# Designing a minibinder against a FimD/PapC C-terminal domain

The target was a FimD/PapC C-terminal domain-containing protein from Enterobacteriaceae.

Target sequence: VLLAVKMADGGIPPMGAEVMNSEGAVIGMVGQGGQVYARISTPSGSLLVRWGKGANRRCRVPYQFDMHSPENVIYLTTTCERK

Starting minibinder: SMLRDAILRGFAELIAAARAVLREAETVEPDEFIDRFRRFLKYLIRDSERLAREAETASEKQLREIYGFYVSFVDDFVEFTRQYREHLVRVAAQ

Predicted complex (target, then binder):
């Protein structure tokens, strides 16, 4: 899955920010332009994007995708929210 | 099989390049940027090795997906390494 991650203020997380699933496993990293190539094993959930300590260096991405997509790569534009 | 061979060779070259840059980065005085770059390289290497293993037995459809990851990984590696080099120049100029 390819995610385009943007923050509510219009910025993007810095390159190299870790993307973690609800179990705490790193499943991707933020690349150019806020893009994340990741393998997501569940059709919905929330990802934690973290690039430092404290609440101001992290945000959460709620996601839901169609399990019946015929495409090899699913592209989602997502908003990364504080809290 | 031509796509499979290109993917396998591409990942091998990417992994080798990423390891070389990581070795260099490990000798650099750490800061927040350098730490993030090192973690990125470690992840890139690990995931590239996983994808290369998957490519060995992948169907043609799966190979197209893996190729998408490969292209993205190369693009990100090149750009982040460029930023890393620029960061080193800035630190040295102070």
């Amino acid at each position: 899955v390819l995610l385009a991650v943007k923050m509510a203020d219009g910025g993007i997380p810095p390159m190299g920010a870790e993307v973690m699933n609800s179990e705490g496993a790193v499943i991707g990293m933020v690349g150019q332009g806020g893009q994340v190539y990741a393998r997501i094993s569940t059709p919905s959930g929330s990802l934690l994007v973290r690039w430092g300590k404290g609440a101001n260096r992290r945000c959460r991405v709620p996601y839901q995708f169609d399990m019946h997509s015929p495409e090899n790569v699913i592209y989602l534009t997502t908003t990364c929210e504080r809290k | 099989s031509m796509l499979r061979d290109a993917i396998l060779r591409g990942f091998a070259e990417l992994i080798a390049a990423a390891r070389a840059v990581l070795r260099e980065a490990e000798t650099v005085e750490p800061d927040e940027f350098i730490d993030r770059f090192r973690r990125f390289l470690k992840y890139l290497i690990r995931d590239s090795e996983r994808l290369a293993r998957e490519a060995e037995t992948a169907s043609e459809k799966q190979l197209r997906e893996i190729y998408g990851f490969y292209v993205s990984f190369v693009d990100d590696f090149v750009e982040f390494t460029r930023q890393y080099r620029e960061h080193l120049v800035r630190v040295a100029a102070q």

Every structure and change in binding described here came from computation, and none was measured.

## 1. E32K/R64N

We begin with E32K/R64N, which ranked lower than the starting design, our first reference. On binder helix 2, E32 had formed a salt bridge with target R57, while R64 on helix 3 only grazed target N72. The variant could not be placed reliably, perhaps because lysine brought a positive charge toward that arginine.

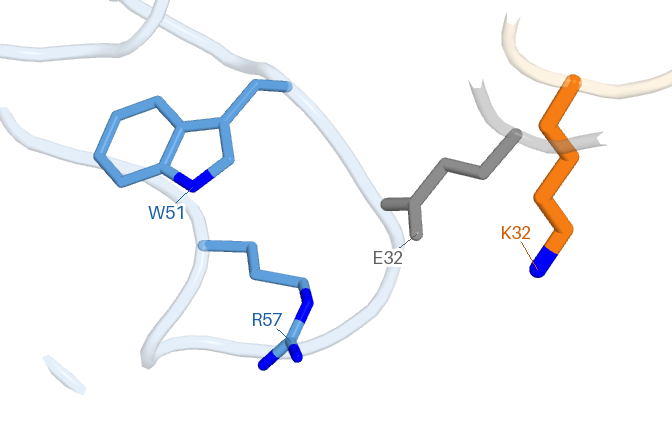
E32K near target W51 and R57, with the old side chain gray, the new one orange and target residues blue. Throughout, dashed lines are the polar contacts of just the one model drawn; a bond that most other predictions lack is treated as absent in the text.

## 2. D75Q/D76P

On helix 3, D75Q/D76P reduced predicted binding. Binder D75 had hydrogen-bonded through its backbone to target Q32, and D76 had rested on target M15 and G31 while bonding to Q32's backbone. The variant's position was uncertain. Proline lacks an amide hydrogen and may have distorted the helix.

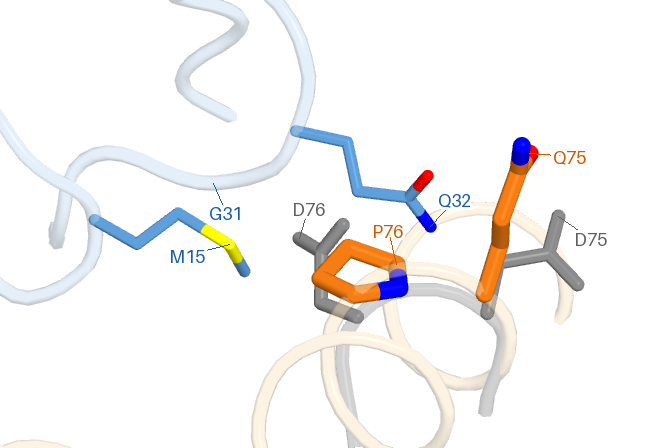
D75Q/D76P laid onto the earlier design's pose, beside target M15, G31 and Q32.

## 3. F69I/S72F

F69I/S72F, also on helix 3, ranked higher and became the reference. Isoleucine kept the phenylalanine's contact with target Y37. At binder position 72, serine had touched Y37, whereas the new ring reached target L2 and Q35. Covering more surface plausibly helped, though the mutations were not tested separately.

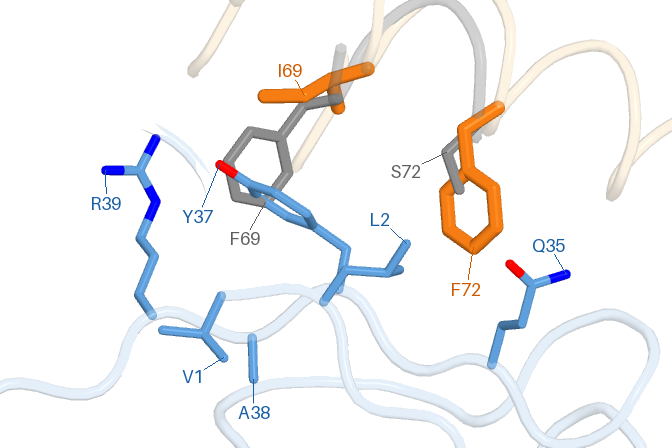
F69I/S72F among target L2, Q35 and Y37.

## 4. F40L/F80L

Predicted binding was sharply reduced by F40L/F80L. Binder F40 on helix 2 had lain against target G16 and M29, and F80 on helix 3 against M15 and G16. No dependable complex emerged. Glycine leaves room for a flat ring to approach the backbone, and leucines may have filled that space poorly.

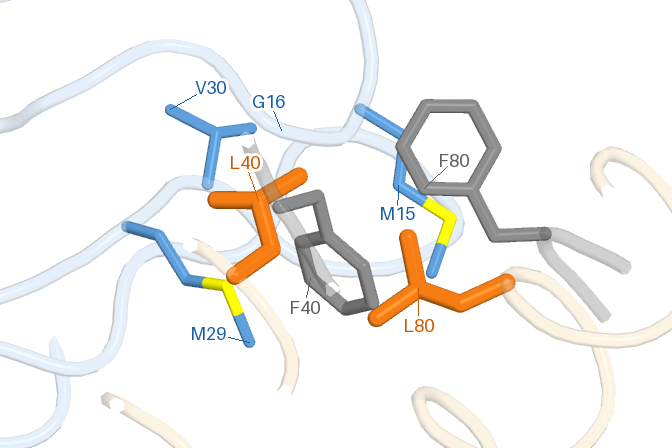
F40L/F80L beside target M15, G16 and M29.

## 5. D47E/R50I

With D47E/R50I on helix 2, predicted binding improved, and both mutations were carried forward. Binder D47 had made no lasting contact. Glutamate, one carbon longer, lay against target Y37 and R39, hydrogen-bonding to the first and forming a salt bridge with the second.

Meanwhile, isoleucine removed the binder's positive R50 from beside that same target arginine. Together, the mutations apparently exchanged repulsion for attraction. Binder Y43 also gained contact with target Y37, and binder F72 with target Y75.

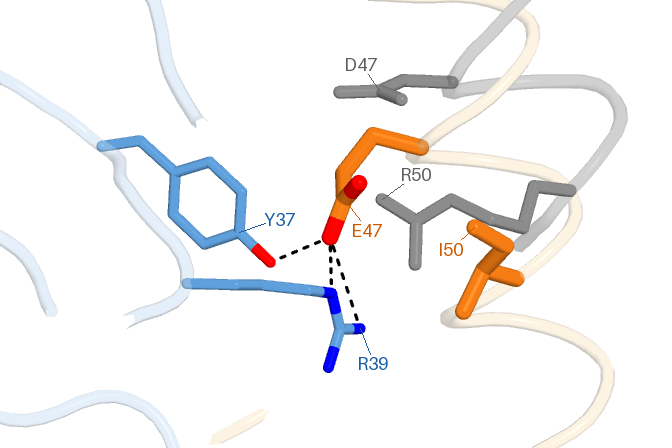
D47E/R50I next to target Y37 and R39.

## 6. R39P/E79R

R39P/E79R ranked far lower. Here we mean the binder's own R39, on helix 2, whose salt bridge to target E18 vanished as proline merely brushed target M29. Position 79 on helix 3 still touched target Q32, but binder Y43 and E47 lost hold of target Y37. Proline may have disturbed the helix that carried both.

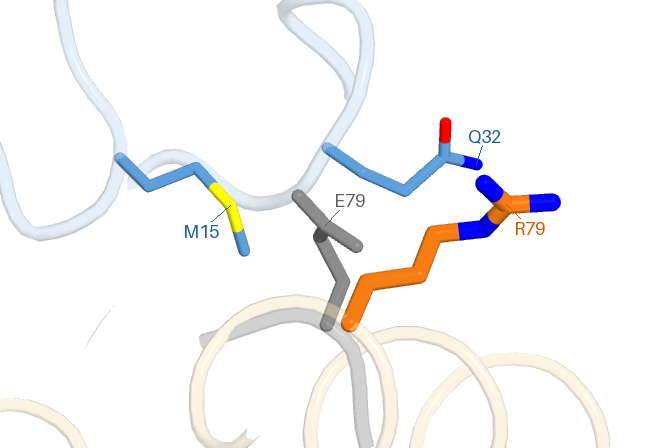
E79R beside target M15 and Q32.

## 7. E32D/R39L

The helix 2 pair E32D/R39L reduced predicted binding. Binder position 32 lost its already faint contact with target R57, and leucine could not replace the salt bridge to target E18. Binder R36 left target G16, and contacts with target Y37 were rearranged. Since leucine suits a helix, the missing charge was a plausible cost at position 39.

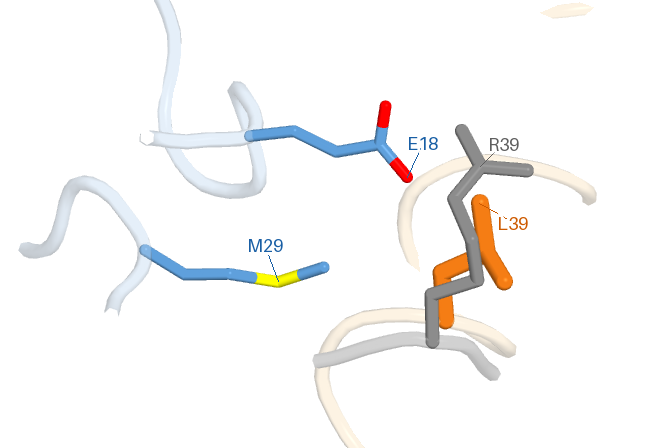
R39L near target E18 and M29.

## 8. L51E/D75E

L51E/D75E ranked below the reference. On helix 2, binder L51 had only skimmed target Y37 and R39, and glutamate made a salt bridge with that arginine. Position 75 kept its backbone bond to target Q32. Although binder F72 gained contact with target Y37, binder Y43 and E47 lost theirs, so the new bridge may have come at its neighbors' expense.

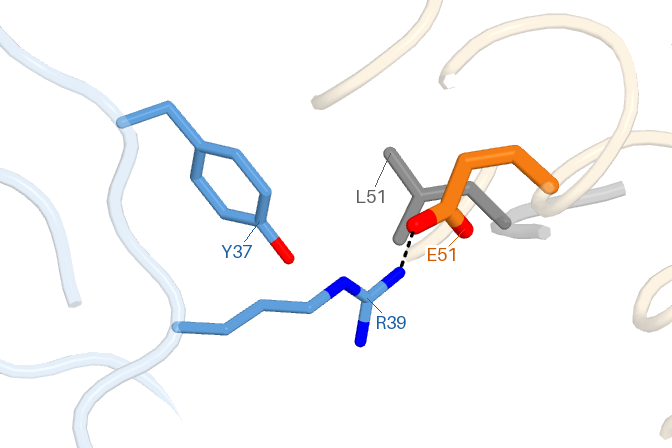
L51E beside target Y37 and R39.

## 9. F72L/D76E

Predicted binding was reduced with F72L/D76E on helix 3. Leucine touched target Y37, giving up the ring's contacts with target Q35 and Y75. Glutamate preserved the aspartate's contacts and added hydrogen bonds to target Q32 and Q35, while binder R36 left target G16. The added bonds apparently did not make up for the lost packing.

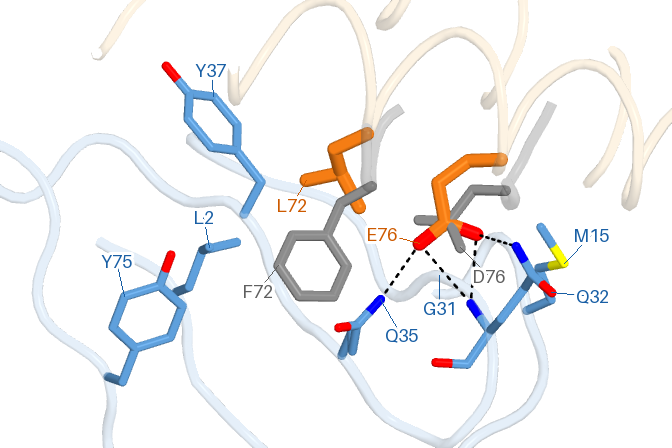
F72L/D76E among target M15, Q32, Q35, Y37 and Y75.

## 10. E47L/E79R

E47L/E79R greatly reduced predicted binding. Binder E47 had engaged target Y37 and R39, and binder E79 had leaned on target Q32. The variant had no trustworthy placement. Leucine could supply neither the hydrogen bond nor the salt bridge, but E79R had now appeared in two large declines and may have shared responsibility.

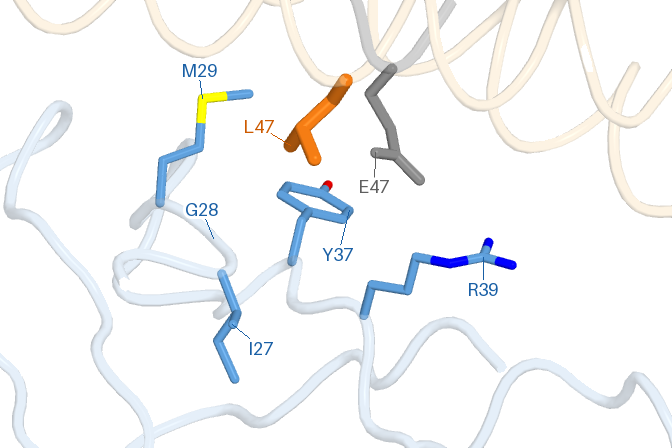
E47L near target M29, Y37 and R39.

## 11. F40S/L51D

Back on helix 2, F40S/L51D ranked much lower, and its bound arrangement was unresolved. In this reference, binder F40 lightly touched target G16 and M29, as L51 did target Y37 and R39. Such light contacts explained little. Small polar replacements may have left gaps or destabilized the helix.

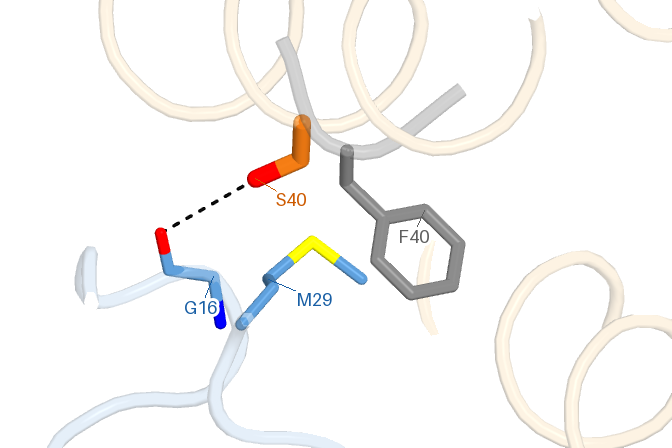
F40S beside target G16 and M29.

## 12. F73L/E79D

A large reduction in predicted binding followed F73L/E79D on helix 3. Binder F73 had packed against target Y37, and binder E79 against target Q32. Both replacements were smaller and may have fallen short of their partners, but without a reliable complex that remained conjecture.

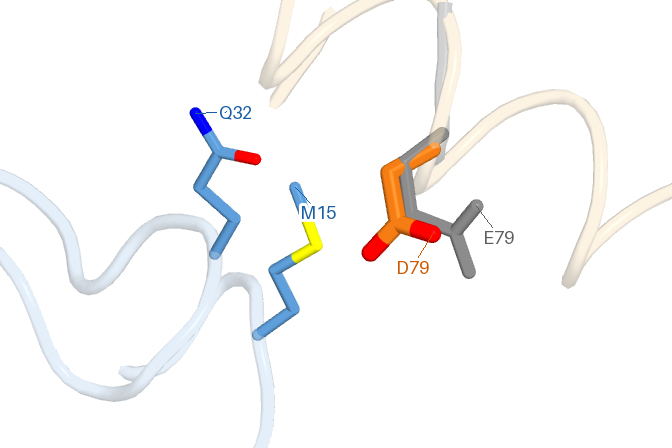
E79D near target M15 and Q32.

## 13. E54Q/F80M

E54Q/F80M ranked lower. Neutralizing binder position 54, on helix 2, removed a salt bridge to target R39. Methionine at 80 retained target M15 but lost G16, and binder F72 parted from target Y75. As with leucine earlier, a nonaromatic side chain seemed an incomplete substitute for F80.

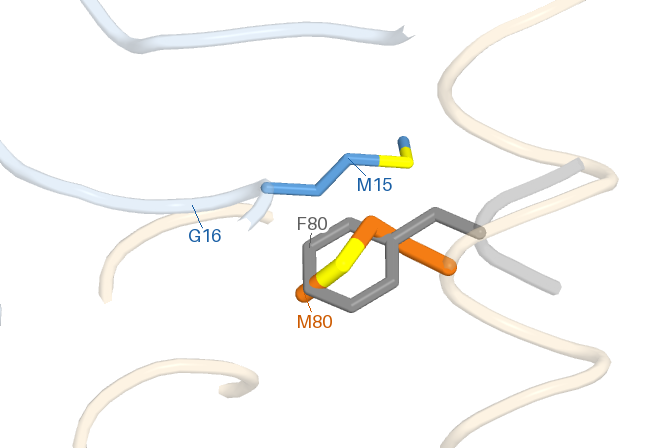
F80M beside target M15 and G16.

## 14. E47P/I69M

With E47P/I69M, predicted binding was heavily reduced and the binder's position became doubtful. Proline removed the carboxylate that had engaged target Y37 and R39, and probably strained helix 2. Binder I69 had nestled against target Y37 and V73, but methionine's own effect could not be separated.

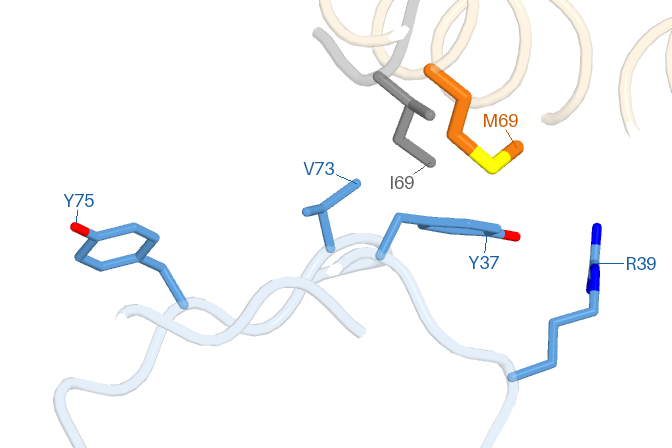
I69M among target Y37, V73 and Y75.

## 15. Y43N/E65V

Y43N/E65V ranked far higher and became the reference. On helix 2, binder Y43 had covered target G28, M29 and Y37. The smaller asparagine kept M29 and hydrogen-bonded to target E18. On helix 3, binder E65 had hardly reached target N72, whereas valine packed against target V73, a natural hydrophobic partner.

Now consider the neighbors. Binder L44 met target M29, and binder R46 bonded to target V26's backbone, despite nearing the positive target R39. Binder E47 lost its hydrogen bond to target Y37, and binder E54 its salt bridge, so neither interaction appeared essential. Removing the bulky ring may have let helix 2 settle differently, though valine could also have driven the gain.

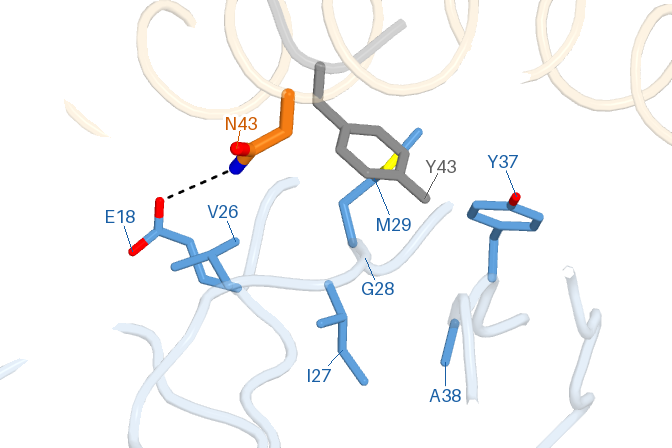
Y43N among target E18, G28, M29 and Y37.

## 16. N43H/E54K

N43H/E54K, on helix 2, ranked far below the new reference. Histidine lay on target G28 and M29, much as tyrosine had, and lost the bond to target E18. Binder R36, L44 and R46 lost their respective contacts with target M15, M29 and V26. Position 54 gave up only a glancing touch on target L2. This again suggested that a ring at 43 hindered the fit, although the charge reversal may have contributed.

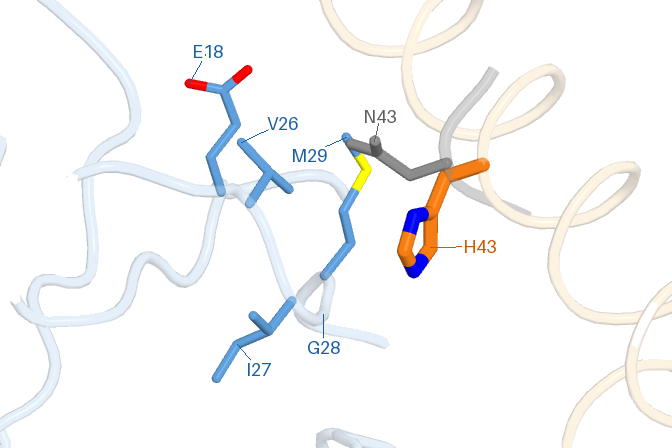
N43H beside target E18, G28 and M29.

## 17. A6I/F40Y

A6I/F40Y left predicted binding essentially unchanged, and neither mutation was kept. Binder position 6, on helix 1, made no stable target contact with either side chain. Tyrosine at 40 preserved packing on target G16 and M29, although binder R36 slipped off target M15 and binder N43 off target M29. Alongside the leucine and serine variants, this suggested a preference for an aromatic ring at 40.

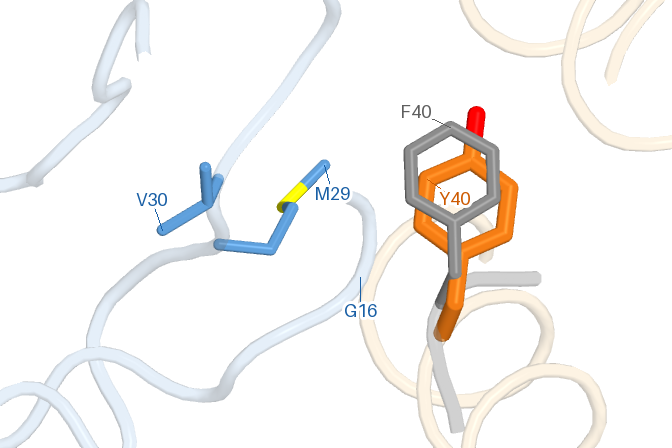
F40Y beside target G16 and M29.

## 18. L51K/Q62R

Predicted binding was strongly reduced by L51K/Q62R. Binder L51 had by now packed against target L2, but lysine only grazed target Y37 and the like-charged R39. Position 62 on helix 3 stayed at the fringe of target N72. Binder E47 shifted from target Y37 toward M29 and R39, while binder R36 and F72 lost target M15 and Y75, respectively. Every variant with a charge at 51 had ranked lower, hinting at a preference for a nonpolar residue.

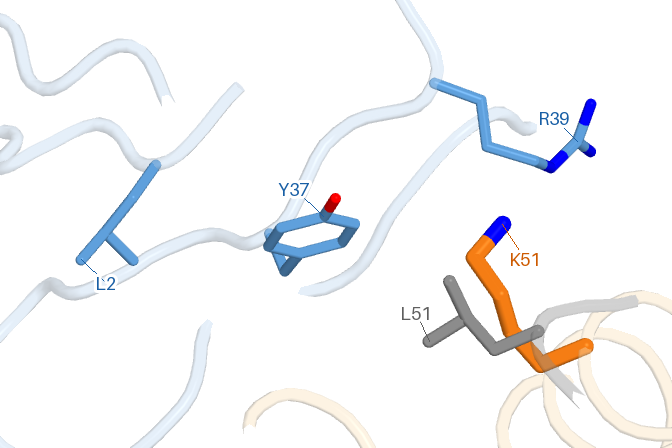
L51K near target L2, Y37 and R39.

## The final design and what the target favored

The best design was variant 15, which carried Y43N/D47E/R50I/E65V/F69I/S72F. It ranked far higher than the start and had a confidently predicted interface.

Final sequence: SMLRDAILRGFAELIAAARAVLREAETVEPDEFIDRFRRFLKNLIRESEILAREAETASEKQLRVIYGIYVFFVDDFVEFTRQYREHLVRVAAQ

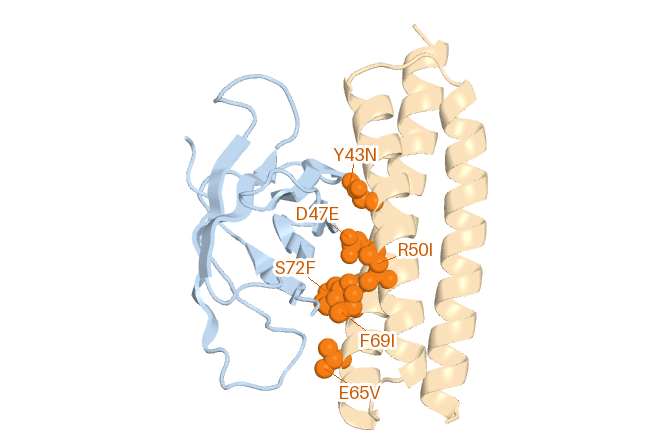
The final complex, with the target pale blue, the binder pale orange and side chains that differ from the start as orange spheres.

The predictions favored hydrophobic coverage of the target's strands and adjoining loops by helices 2 and 3. That meant aromatic rings at binder positions 40 and 80 around target G16, and at 72 and 73 against target Y75 and Y37, respectively. Aliphatic side chains suited the rest: binder L44 on target M29, L51 on target L2, and V65 and I69 on target V73.

Among polar contacts, the predictions favored acids at binder positions 32 and 47 facing target R57 and R39, with binder R39 and the compact N43 facing target E18. Binder D75, D76 and E79 were best left in place around target Q32.

They disfavored helical prolines, shrinking the aromatic contacts, a ring at 43, a positive charge at 50 and either charge at 51. Extra hydrogen bonds or salt bridges brought no predicted gain in variants that also lost packing. Because the mutations came in pairs, each of these single-position preferences remained an inference.